Interviewer: The target is the ArnR1-like winged helix-turn-helix domain-containing protein from a Thermoprotei archaeon, and its sequence is: MRRGRRSKLEIYASILEAIKRERKCRVTRILLYANLSYDRLIKYLTDLEKAGLIEKEKHNRGVYYRVTAKGDEFLKEYQRIVKFIESFGLRL
The binder is an antibody Fv, a heavy and a light variable domain, which starts as: VH: EVQLVESGGGLVQPGGSLRLSCAASGFTFSEYAMSWVRQAPGKGLEWVSVIYYNGETHYADSVKGRFTISRHNSKNTLYLQMNSLRAEDTAVYYCARHYFFSLVWGQGTTVTVSS VL: DIVMTQSPSFLSASVGDRVTITCRASQGIFFNLLAWYQQKPGKAPKLLIYAASSLQSGVPSRFSGSGSGTEFTLTISSLQPEDFATYYCQQSGYRPAITFGQGTKLEIK

This is the structural model for those sequences.
Amino acid sequence: MRRGRRSKLEIYASILEAIKRERKCRVTRILLYANLSYDRLIKYLTDLEKAGLIEKEKHNRGVYYRVTAKGDEFLKEYQRIVKFIESFGLRL
Amino acid sequence: EVQLVESGGGLVQPGGSLRLSCAASGFTFSEYAMSWVRQAPGKGLEWVSVIYYNGETHYADSVKGRFTISRHNSKNTLYLQMNSLRAEDTAVYYCARHYFFSLVWGQGTTVTVSS
Amino acid sequence: DIVMTQSPSFLSASVGDRVTITCRASQGIFFNLLAWYQQKPGKAPKLLIYAASSLQSGVPSRFSGSGSGTEFTLTISSLQPEDFATYYCQQSGYRPAITFGQGTKLEIK
């Protein structure tokens, strides 16, 4: 039984999915989809950037994020896990 | 079951070229990232290159500009074009499929770069 | 760049011993994306452990992995004669894409 909180896996995947929905994705757009406090989101984004799953691009109008090919691979492996678990009638 | 069979290795002079192939079966080839990893005689493992499902590639600094990784999804085949070969490129070259950011390995093919 | 350092580089042990090999990363490893491989002379490496602690299908239960962040261990709970090999850790949770440790050669007496 989950204790009413998303796993870190679910959180990272949701952030990556949110960034993929936008061509120029700012942190404020990620907050709309990710259901996280600002401080928590920044920590997760730093983790993802260090791992090479996202890149940030600085412009004179702000900071944007994009998902790298490695980040896409992480999402594909996540979806494989979800489908495997669901095949046994379970949820993540 | 997953099978990866490398071919194309051999003896080549410094400055020469070789093309390695890896025939893949037992999985949906187009859905997986693939890597080449090499091992010089008596040495450890060294990652060489990756190609992701979307065609994006990355290379180790030691081979950048000389080696090109590619894939042909309808043929289930991974390639490594090796140009401007050097003695330090002498190694067993392994084809590897990514699986949960880990590797499932082929048997390897030997490349020897010698005068 | 990230450096993966294994210790010890060489290990000699008897059948039945508990053996522990460590792998230290110079940077934190995202989501414990660390694997362990066994390589016997003349053979390709074989995946033992993925995601730091998940046992690959077909690998004997005497093998286990643990750790997080920058320090990871591979444990063989009761060493068998067929466990003579070189063991490698591999990270994929920090840029660049993949880095291997230098290896640990295990001899069985």
């Amino acid at each position: 039984m989950r204790r009413g909180r998303r796993s870190k896996l679910e959180i990272y995947a949701s952030i990556l999915e949110a960034i993929k929905r936008e061509r120029k994705c700012r942190v404020t757009r990620i907050l709309l989809y990710a259901n996280l406090s600002y401080d928590r989101l920044i920590k997760y984004l730093t983790d993802l950037e260090k791992a090479g799953l996202i890149e940030k691009e600085k412009h004179n109008r702000g900071v944007y994020y994009r998902v790298t090919a490695k980040g896409d691979e992480f999402l594909k492996e996540y979806q494989r896990i979800v489908k495997f678990i669901e095949s046994f009638g379970l949820r993540l | 079951e997953v099978q990866l069979v490398e071919s194309g290795g051999g003896l080549v002079q410094p400055g020469g070229s070789l093309r390695l192939s890896c025939a893949a079966s037992g999985f949906t080839f187009s859905e997986y990232a693939m890597s080449w990893v090499r091992q010089a005689p008596g040495k450890g493992l060294e990652w060489v290159s990756v190609i992701y499902y979307n065609g994006e590639t990355h290379y180790a600094d030691s081979v950048k500009g000389r080696f090109t990784i590619s894939r042909h999804n309808s043929k289930n085949t991974l390639y490594l074009q090796m140009n401007s070969l050097r003695a330090e490129d002498t190694a067993v070259y392994y084809c590897a499929r990514h699986y949960f950011f880990s590797l499932v390995w082929g048997q390897g093919t030997t490349v020897t770069v010698s005068s | 760049d990230i450096v993966m350092t294994q210790s010890p580089s060489f290990l000699s042990a008897s059948v039945g011993d508990r053996v522990t090999i460590t792998c230290r990363a110079s940077q934190g490893i995202f989501f414990n994306l660390l694997a362990w491989y066994q390589q016997k002379p003349g053979k390709a490496p074989k995946l033992l452990i993925y995601a730091a602690s998940s046992l690959q299908s077909g690998v004997p239960s005497r093998f286990s992995g643990s750790g997080s962040g920058t320090e990871f261990t591979l444990t063989i709970s009761s060493l068998q004669p067929e466990d003579f090999a070189t063991y490698y850790c591999q990270q994929s949770g920090y840029r660049p894409a993949i880095t291997f440790g230098q290896g640990t050669k295990l001899e069985i007496k």
Where on the target does it sit?

Designer: Mostly on two stretches. One runs from D47 to L53 and includes K50 and A51. The other is the helix carrying K70, E73, F74, K76 and E77. L9 and Y12 add a greasy patch nearby. The surface is therefore mixed: lysines and acids around a hydrophobic center made of Y12, L48, A51, L53 and F74. In the starting model, L:F30 fills that center, H:F101 lies against K70, E73 and F74, and the light chain's third loop runs along K50 and K70. I write H: for the heavy chain and L: for the light, and number each chain straight through from its first residue.

Interviewer: How do you know what a mutation does?

Designer: Only by computation. The structures are predicted, and each mutation's effect is inferred from how a structure prediction model scores the interface; nothing here is measured. "The parent" means the best design so far, at first the starting one.

Interviewer: Take the first variant, H:E31->K with L:S92->T. What does the pair do to the binder's affinity for the target?

Designer: Lowers it, by a large predicted margin, so the parent stays. H:E31 is in the first heavy loop, where its backbone hydrogen-bonds to target K76. L:S92, in the third light loop, does the same to K70. With both changed, the model finds no placement it trusts, so there are no new contacts to compare. A lysine near K76 sets positive against positive, which may contribute, but the pair can't be split.

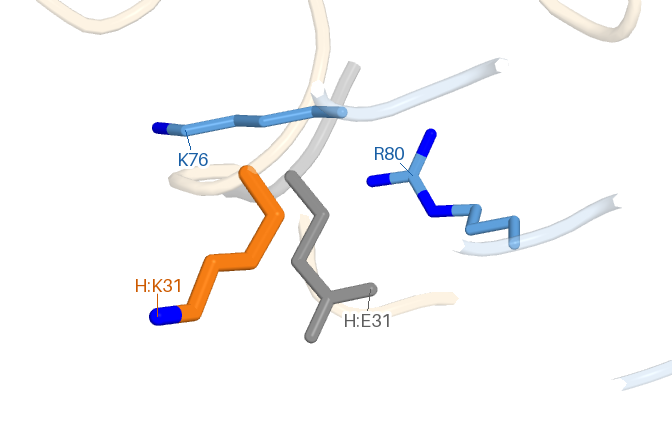
H:E31->K near target K76 and R80, with the old side chain gray, the new one orange and the target's residues blue. These views use one predicted model apiece and draw its polar contacts as dashes; the text follows the consensus of the predictions, so the two can differ.

Interviewer: Next, L:R95->W, alone. Is this variant worse at binding than the parent?

Designer: Yes, much worse by prediction, and it is dropped. L:R95 sits in the third light loop beside K50. Its side chain hydrogen-bonds to the backbone of E49 and K50 and rests against K50, while its own backbone also bonds with K50's. With W there, the model has no trusted pose. My inference is that a large aromatic ring is a poor fit at this spot, and it can't replace the arginine's charged hydrogen bonds.

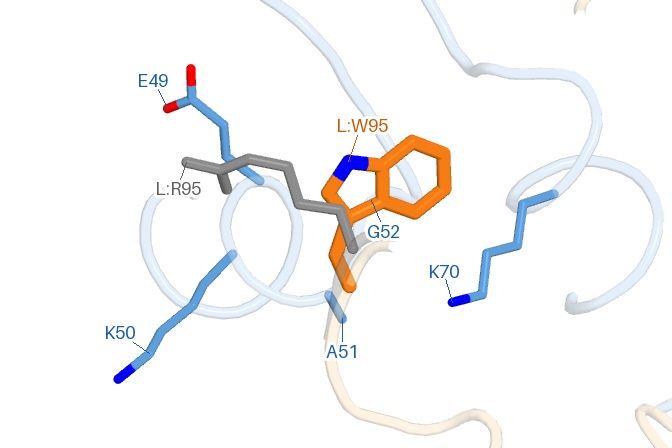
L:R95->W beside target E49, K50, A51, G52 and K70.

Interviewer: Now H:E31->R together with L:S92->K. Does the pair render the binder less effective at binding the target?

Designer: Yes, far less effective, as modelled, and the parent is unchanged. These are the two positions of the first variant, whose backbones reach K76 and K70. Again the model settles on no reliable arrangement. Both new side chains are positive and both neighbors are lysines, so repulsion is a plausible reason, though the two changes are still tied together.

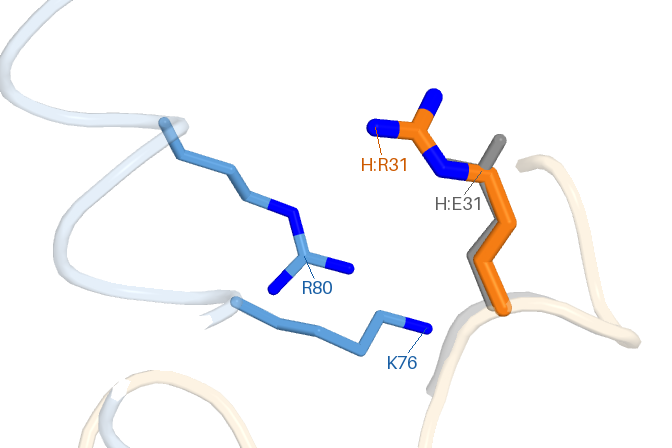
H:E31->R near target K76 and R80, with the variant laid onto the earlier design's pose.

Interviewer: Back to L:95, this time L:R95->G. What does it do to affinity?

Designer: Raises it, according to the prediction, so this variant becomes the parent. The arginine's side-chain bonds to the backbone of E49 and K50 disappear, as does its contact with K50. The backbone bond with K50 survives, and a new backbone bond to K70 appears. Removing a positive charge from beside two lysines probably helps, and the loop's own backbone is enough to hold the contact.

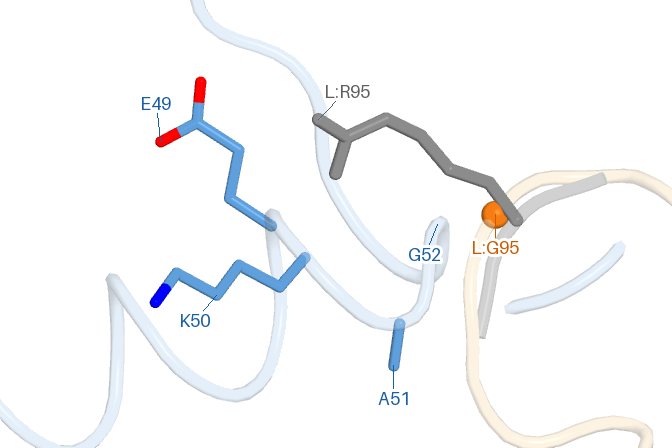
L:R95->G beside target E49, K50, A51 and G52.

Interviewer: On that new parent, H:Y53->E with L:P96->Q. Is the variant worse at binding?

Designer: No, it's predicted to be better, and both mutations are carried forward. H:Y53, in the second heavy loop, hydrogen-bonds to D72 and leans on D72 and K76. As E53 it forms a salt bridge with K76, at the price of sitting near the like-charged E73. L:P96 has no steady contact, whereas the side chain of Q96 hydrogen-bonds to the backbone of G52. Two outlying contacts fade, H:F100 with I81 and L:Y94 with K50. An acid facing a lysine is sensible chemistry, but nothing here says how much each mutation contributes.

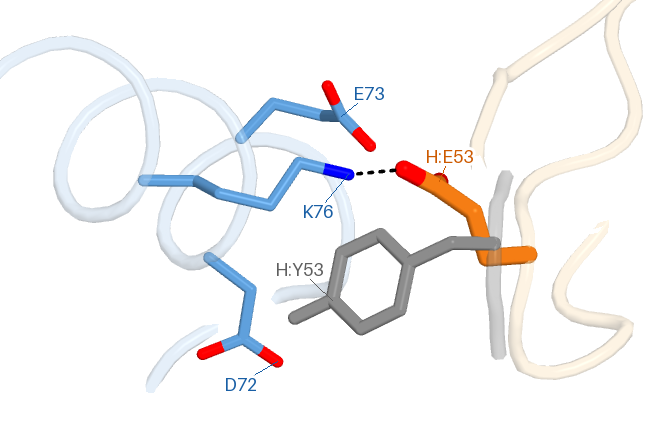
H:Y53->E near target D72, E73 and K76.

Interviewer: Then H:F100->L. Does it render the binder less effective?

Designer: No; equally effective, by prediction, so the parent stays. H:F100 is in the third heavy loop, against E77, and L100 keeps that contact. L:Y94 also touches K50 again. The likely reading is that this spot needs some hydrophobic bulk but not specifically a ring.

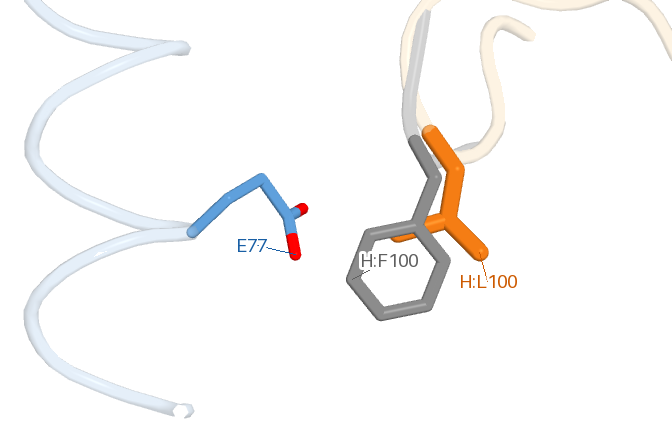
H:F100->L against target E77.

Interviewer: Its neighbor, H:F101->Y. What happens to affinity?

Designer: Nothing meaningful; it is predicted to hold steady, and the parent is kept. F101 lies against K70, E73 and F74. Y101 keeps all three contacts and adds side-chain hydrogen bonds to the backbone of K70 and F74. Those extra bonds bring no predicted gain, and the contacts don't explain why.

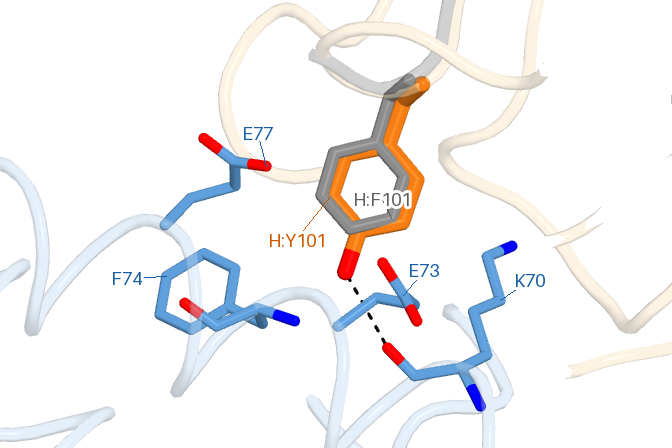
H:F101->Y among target K70, E73, F74 and E77.

Interviewer: L:95 is now a glycine. Is the L:G95->A variant worse than the parent?

Designer: No, they're comparable in the model, and the parent stays. A95 keeps both backbone bonds, to K50 and K70. Elsewhere H:F100 regains I81 and L:F31 reaches K8, without a clear benefit. One small methyl group is apparently tolerated here.

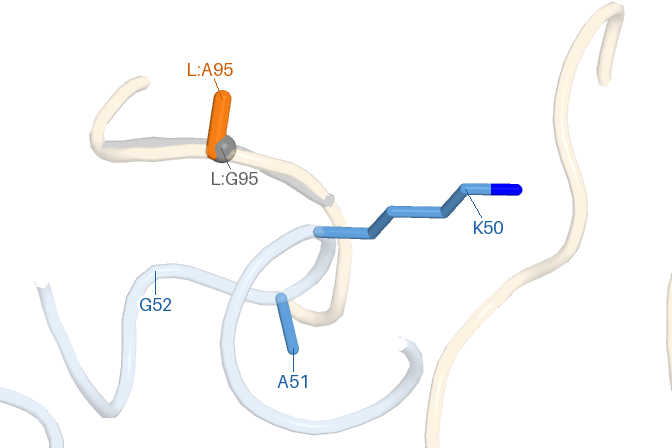
L:G95->A beside target K50, A51 and G52.

Interviewer: Then H:E31->D, with nothing else changed. Does it make the binder less effective?

Designer: No; equally effective, as computed, and the parent remains. D31 keeps the backbone hydrogen bond to K76. The negative charge is kept too, on a slightly shorter side chain, so little of the chemistry changes.

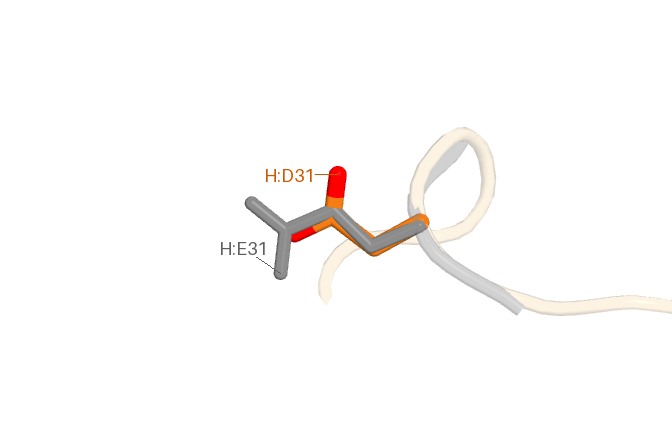
H:E31->D, with no target residue close enough to be drawn.

Interviewer: H:F100 again, now H:F100->Y. What does that do to affinity?

Designer: Nothing meaningful is predicted, and the parent is kept. Y100 touches E77 just as F100 does. The added hydroxyl makes no recorded new bond, which fits the flat result. F, L and Y all look interchangeable here.

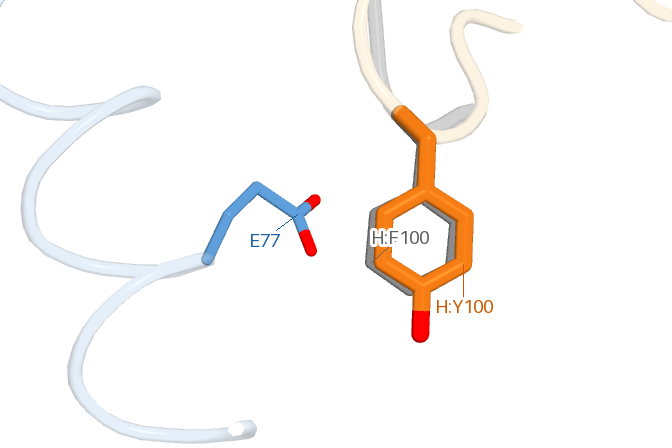
H:F100->Y against target E77.

Interviewer: A pair in the light chain: L:F31->L and L:Q96->N. Is this variant worse at binding?

Designer: No, the prediction calls it comparable, and the parent stays. L:F31, in the first light loop, touches L9, Y12 and F74. L31 keeps Y12 and F74 but loses L9. N96 loses the side-chain bond to the backbone of G52, perhaps because it is shorter than Q. Together, those losses cost nothing noticeable, so neither contact looks essential, though one mutation could be masking the other.

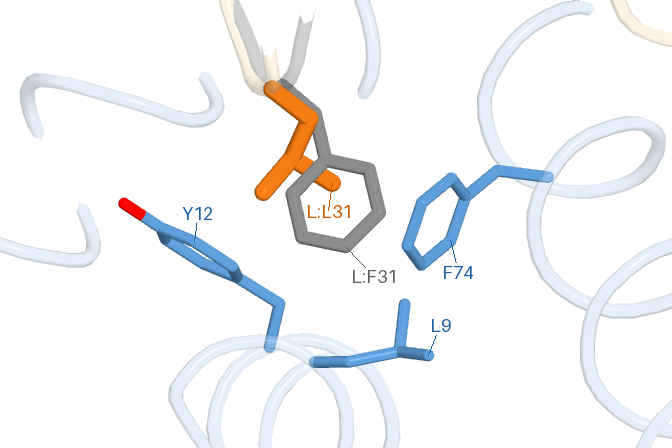
L:F31->L near target L9, Y12 and F74.

Interviewer: Now H:F101->R with L:S92->G. Does the pair render the binder less effective?

Designer: Yes, far less effective by prediction, so it is set aside. F101 loses its aromatic side chain beside K70, E73 and F74, and L:S92 is the residue whose backbone bonds to K70. The model no longer gives a pose worth trusting. Arginine could be attracted to E73, but it also brings positive charge to K70 and replaces a greasy partner for F74. That is a reasonable suspicion, not an isolated cause.

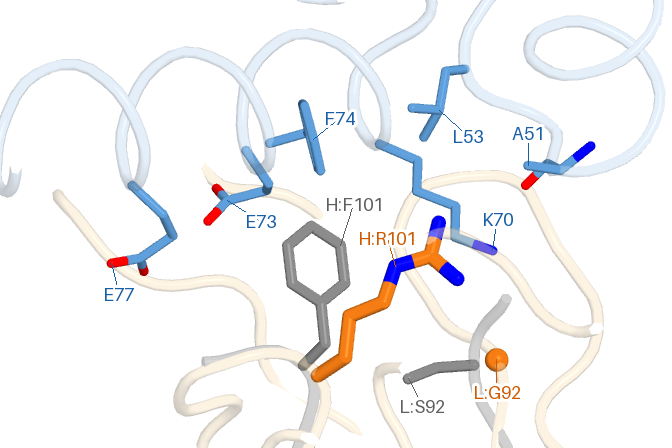
H:F101->R and L:S92->G near target A51, L53, K70, E73, F74 and E77, laid onto the earlier design's pose.

Interviewer: L:F31->Y, on its own. What does it do to affinity?

Designer: Nothing meaningful; the predicted value holds steady and the parent stays. Y31 keeps L9 and Y12 but gives up F74, while H:F100 picks up I81. F and Y are both aromatic, which probably explains why the swap is tolerated.

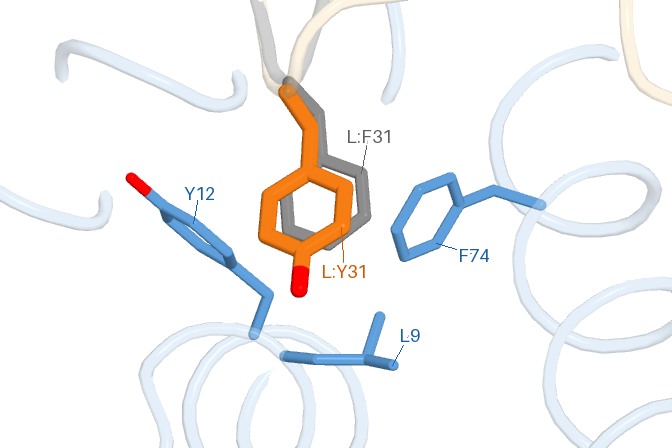
L:F31->Y near target L9, Y12 and F74.

Interviewer: Next, L:G93->L joined with L:G95->A. Is the variant worse than the parent?

Designer: Yes, much worse in the model, and the parent is kept. G93 makes only slight contact with A51 and K70; L93 gains a backbone bond to K70. A95 keeps its bond to K70 but loses the one with K50. Across the interface, H:E56 lets go of A69 and H:Y52 of K70. New contacts, such as H:Y32 with R80 and L:L33 with F74, don't make up for it. Since G95->A alone is neutral, suspicion falls on the bulkier residue at 93, or on the combination.

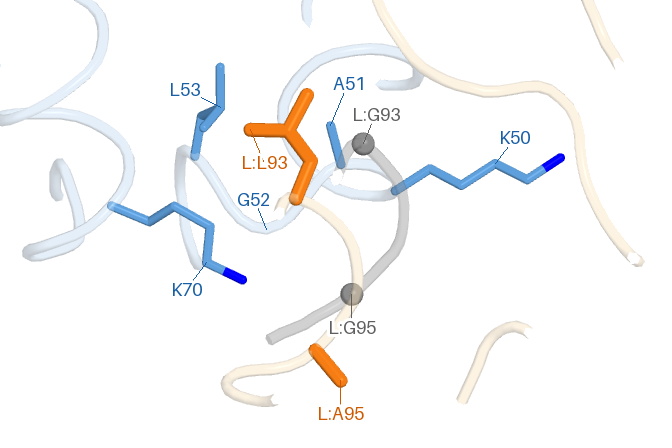
L:G93->L and L:G95->A beside target K50, A51, G52, L53 and K70.

Interviewer: And L:F30->Y with L:G93->Q. Does this pair render the binder less effective?

Designer: Yes, far less effective, again by prediction, and the parent stands. F30 fills the greasy center, touching Y12, D47, L48, A51, L53 and F74. Y30 keeps only D47. L:F31 shifts onto A51 and L53 but loses L9, and Q93 still makes only slight contact. A polar hydroxyl probably suits that hydrophobic pocket poorly, though the change at 93 may share the blame.

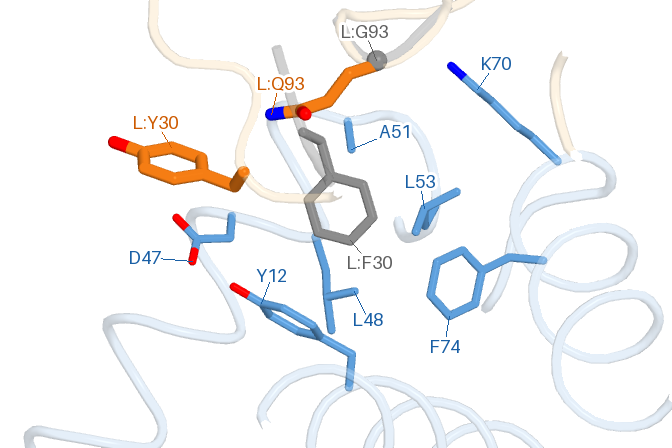
L:F30->Y and L:G93->Q near target Y12, D47, L48, A51, L53, K70 and F74.

Interviewer: So which design stands as the best?

Designer: The parent carrying L:R95->G, H:Y53->E and L:P96->Q. It is predicted to be far better than the starting design, with moderate confidence in its interface. Whether it really binds is unknown. Its sequence is: VH: EVQLVESGGGLVQPGGSLRLSCAASGFTFSEYAMSWVRQAPGKGLEWVSVIYENGETHYADSVKGRFTISRHNSKNTLYLQMNSLRAEDTAVYYCARHYFFSLVWGQGTTVTVSS VL: DIVMTQSPSFLSASVGDRVTITCRASQGIFFNLLAWYQQKPGKAPKLLIYAASSLQSGVPSRFSGSGSGTEFTLTISSLQPEDFATYYCQQSGYGQAITFGQGTKLEIK

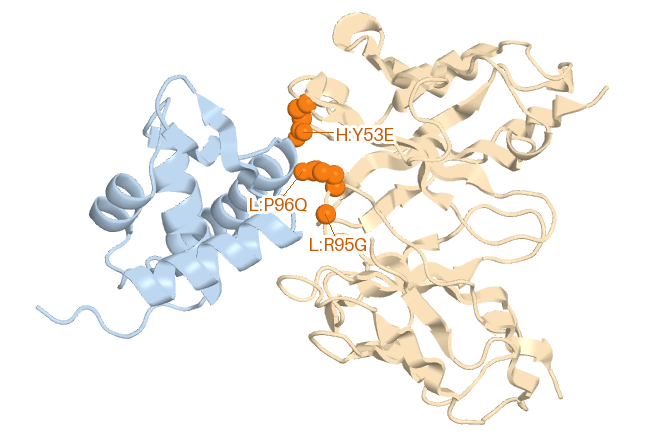
The whole final complex, target pale blue and binder pale orange, with the side chains that differ from the start as orange spheres.

Interviewer: What does this target want from a binder?

Designer: The predictions favor a greasy core with acids facing the lysines. At L:30, keep F in the pocket formed by Y12, L48, A51, L53 and F74; the one polar variant fails, though alongside another mutation. L:31 is looser and accepts F, Y or, in a pair, L. At H:101 an aromatic F or Y suits K70, E73 and F74, while R is suspect. H:100 needs only hydrophobic bulk against E77.

Near K76, an acid at H:53 comes with a better prediction, though paired with Q at L:96, whose own bond to G52 seems dispensable. H:31 accepts E or D; K and R appear only in failing pairs, so avoiding positive charge there is prudent rather than proven.

In the third light loop, the backbone does much of the work, along K50 and K70. Keep L:95 small, G or A, and avoid W. Leave G at L:93, since both larger replacements come with large predicted losses, always in pairs. Leave S at L:92 too: T, K and G all fail there, but never alone, so that lesson is the least certain.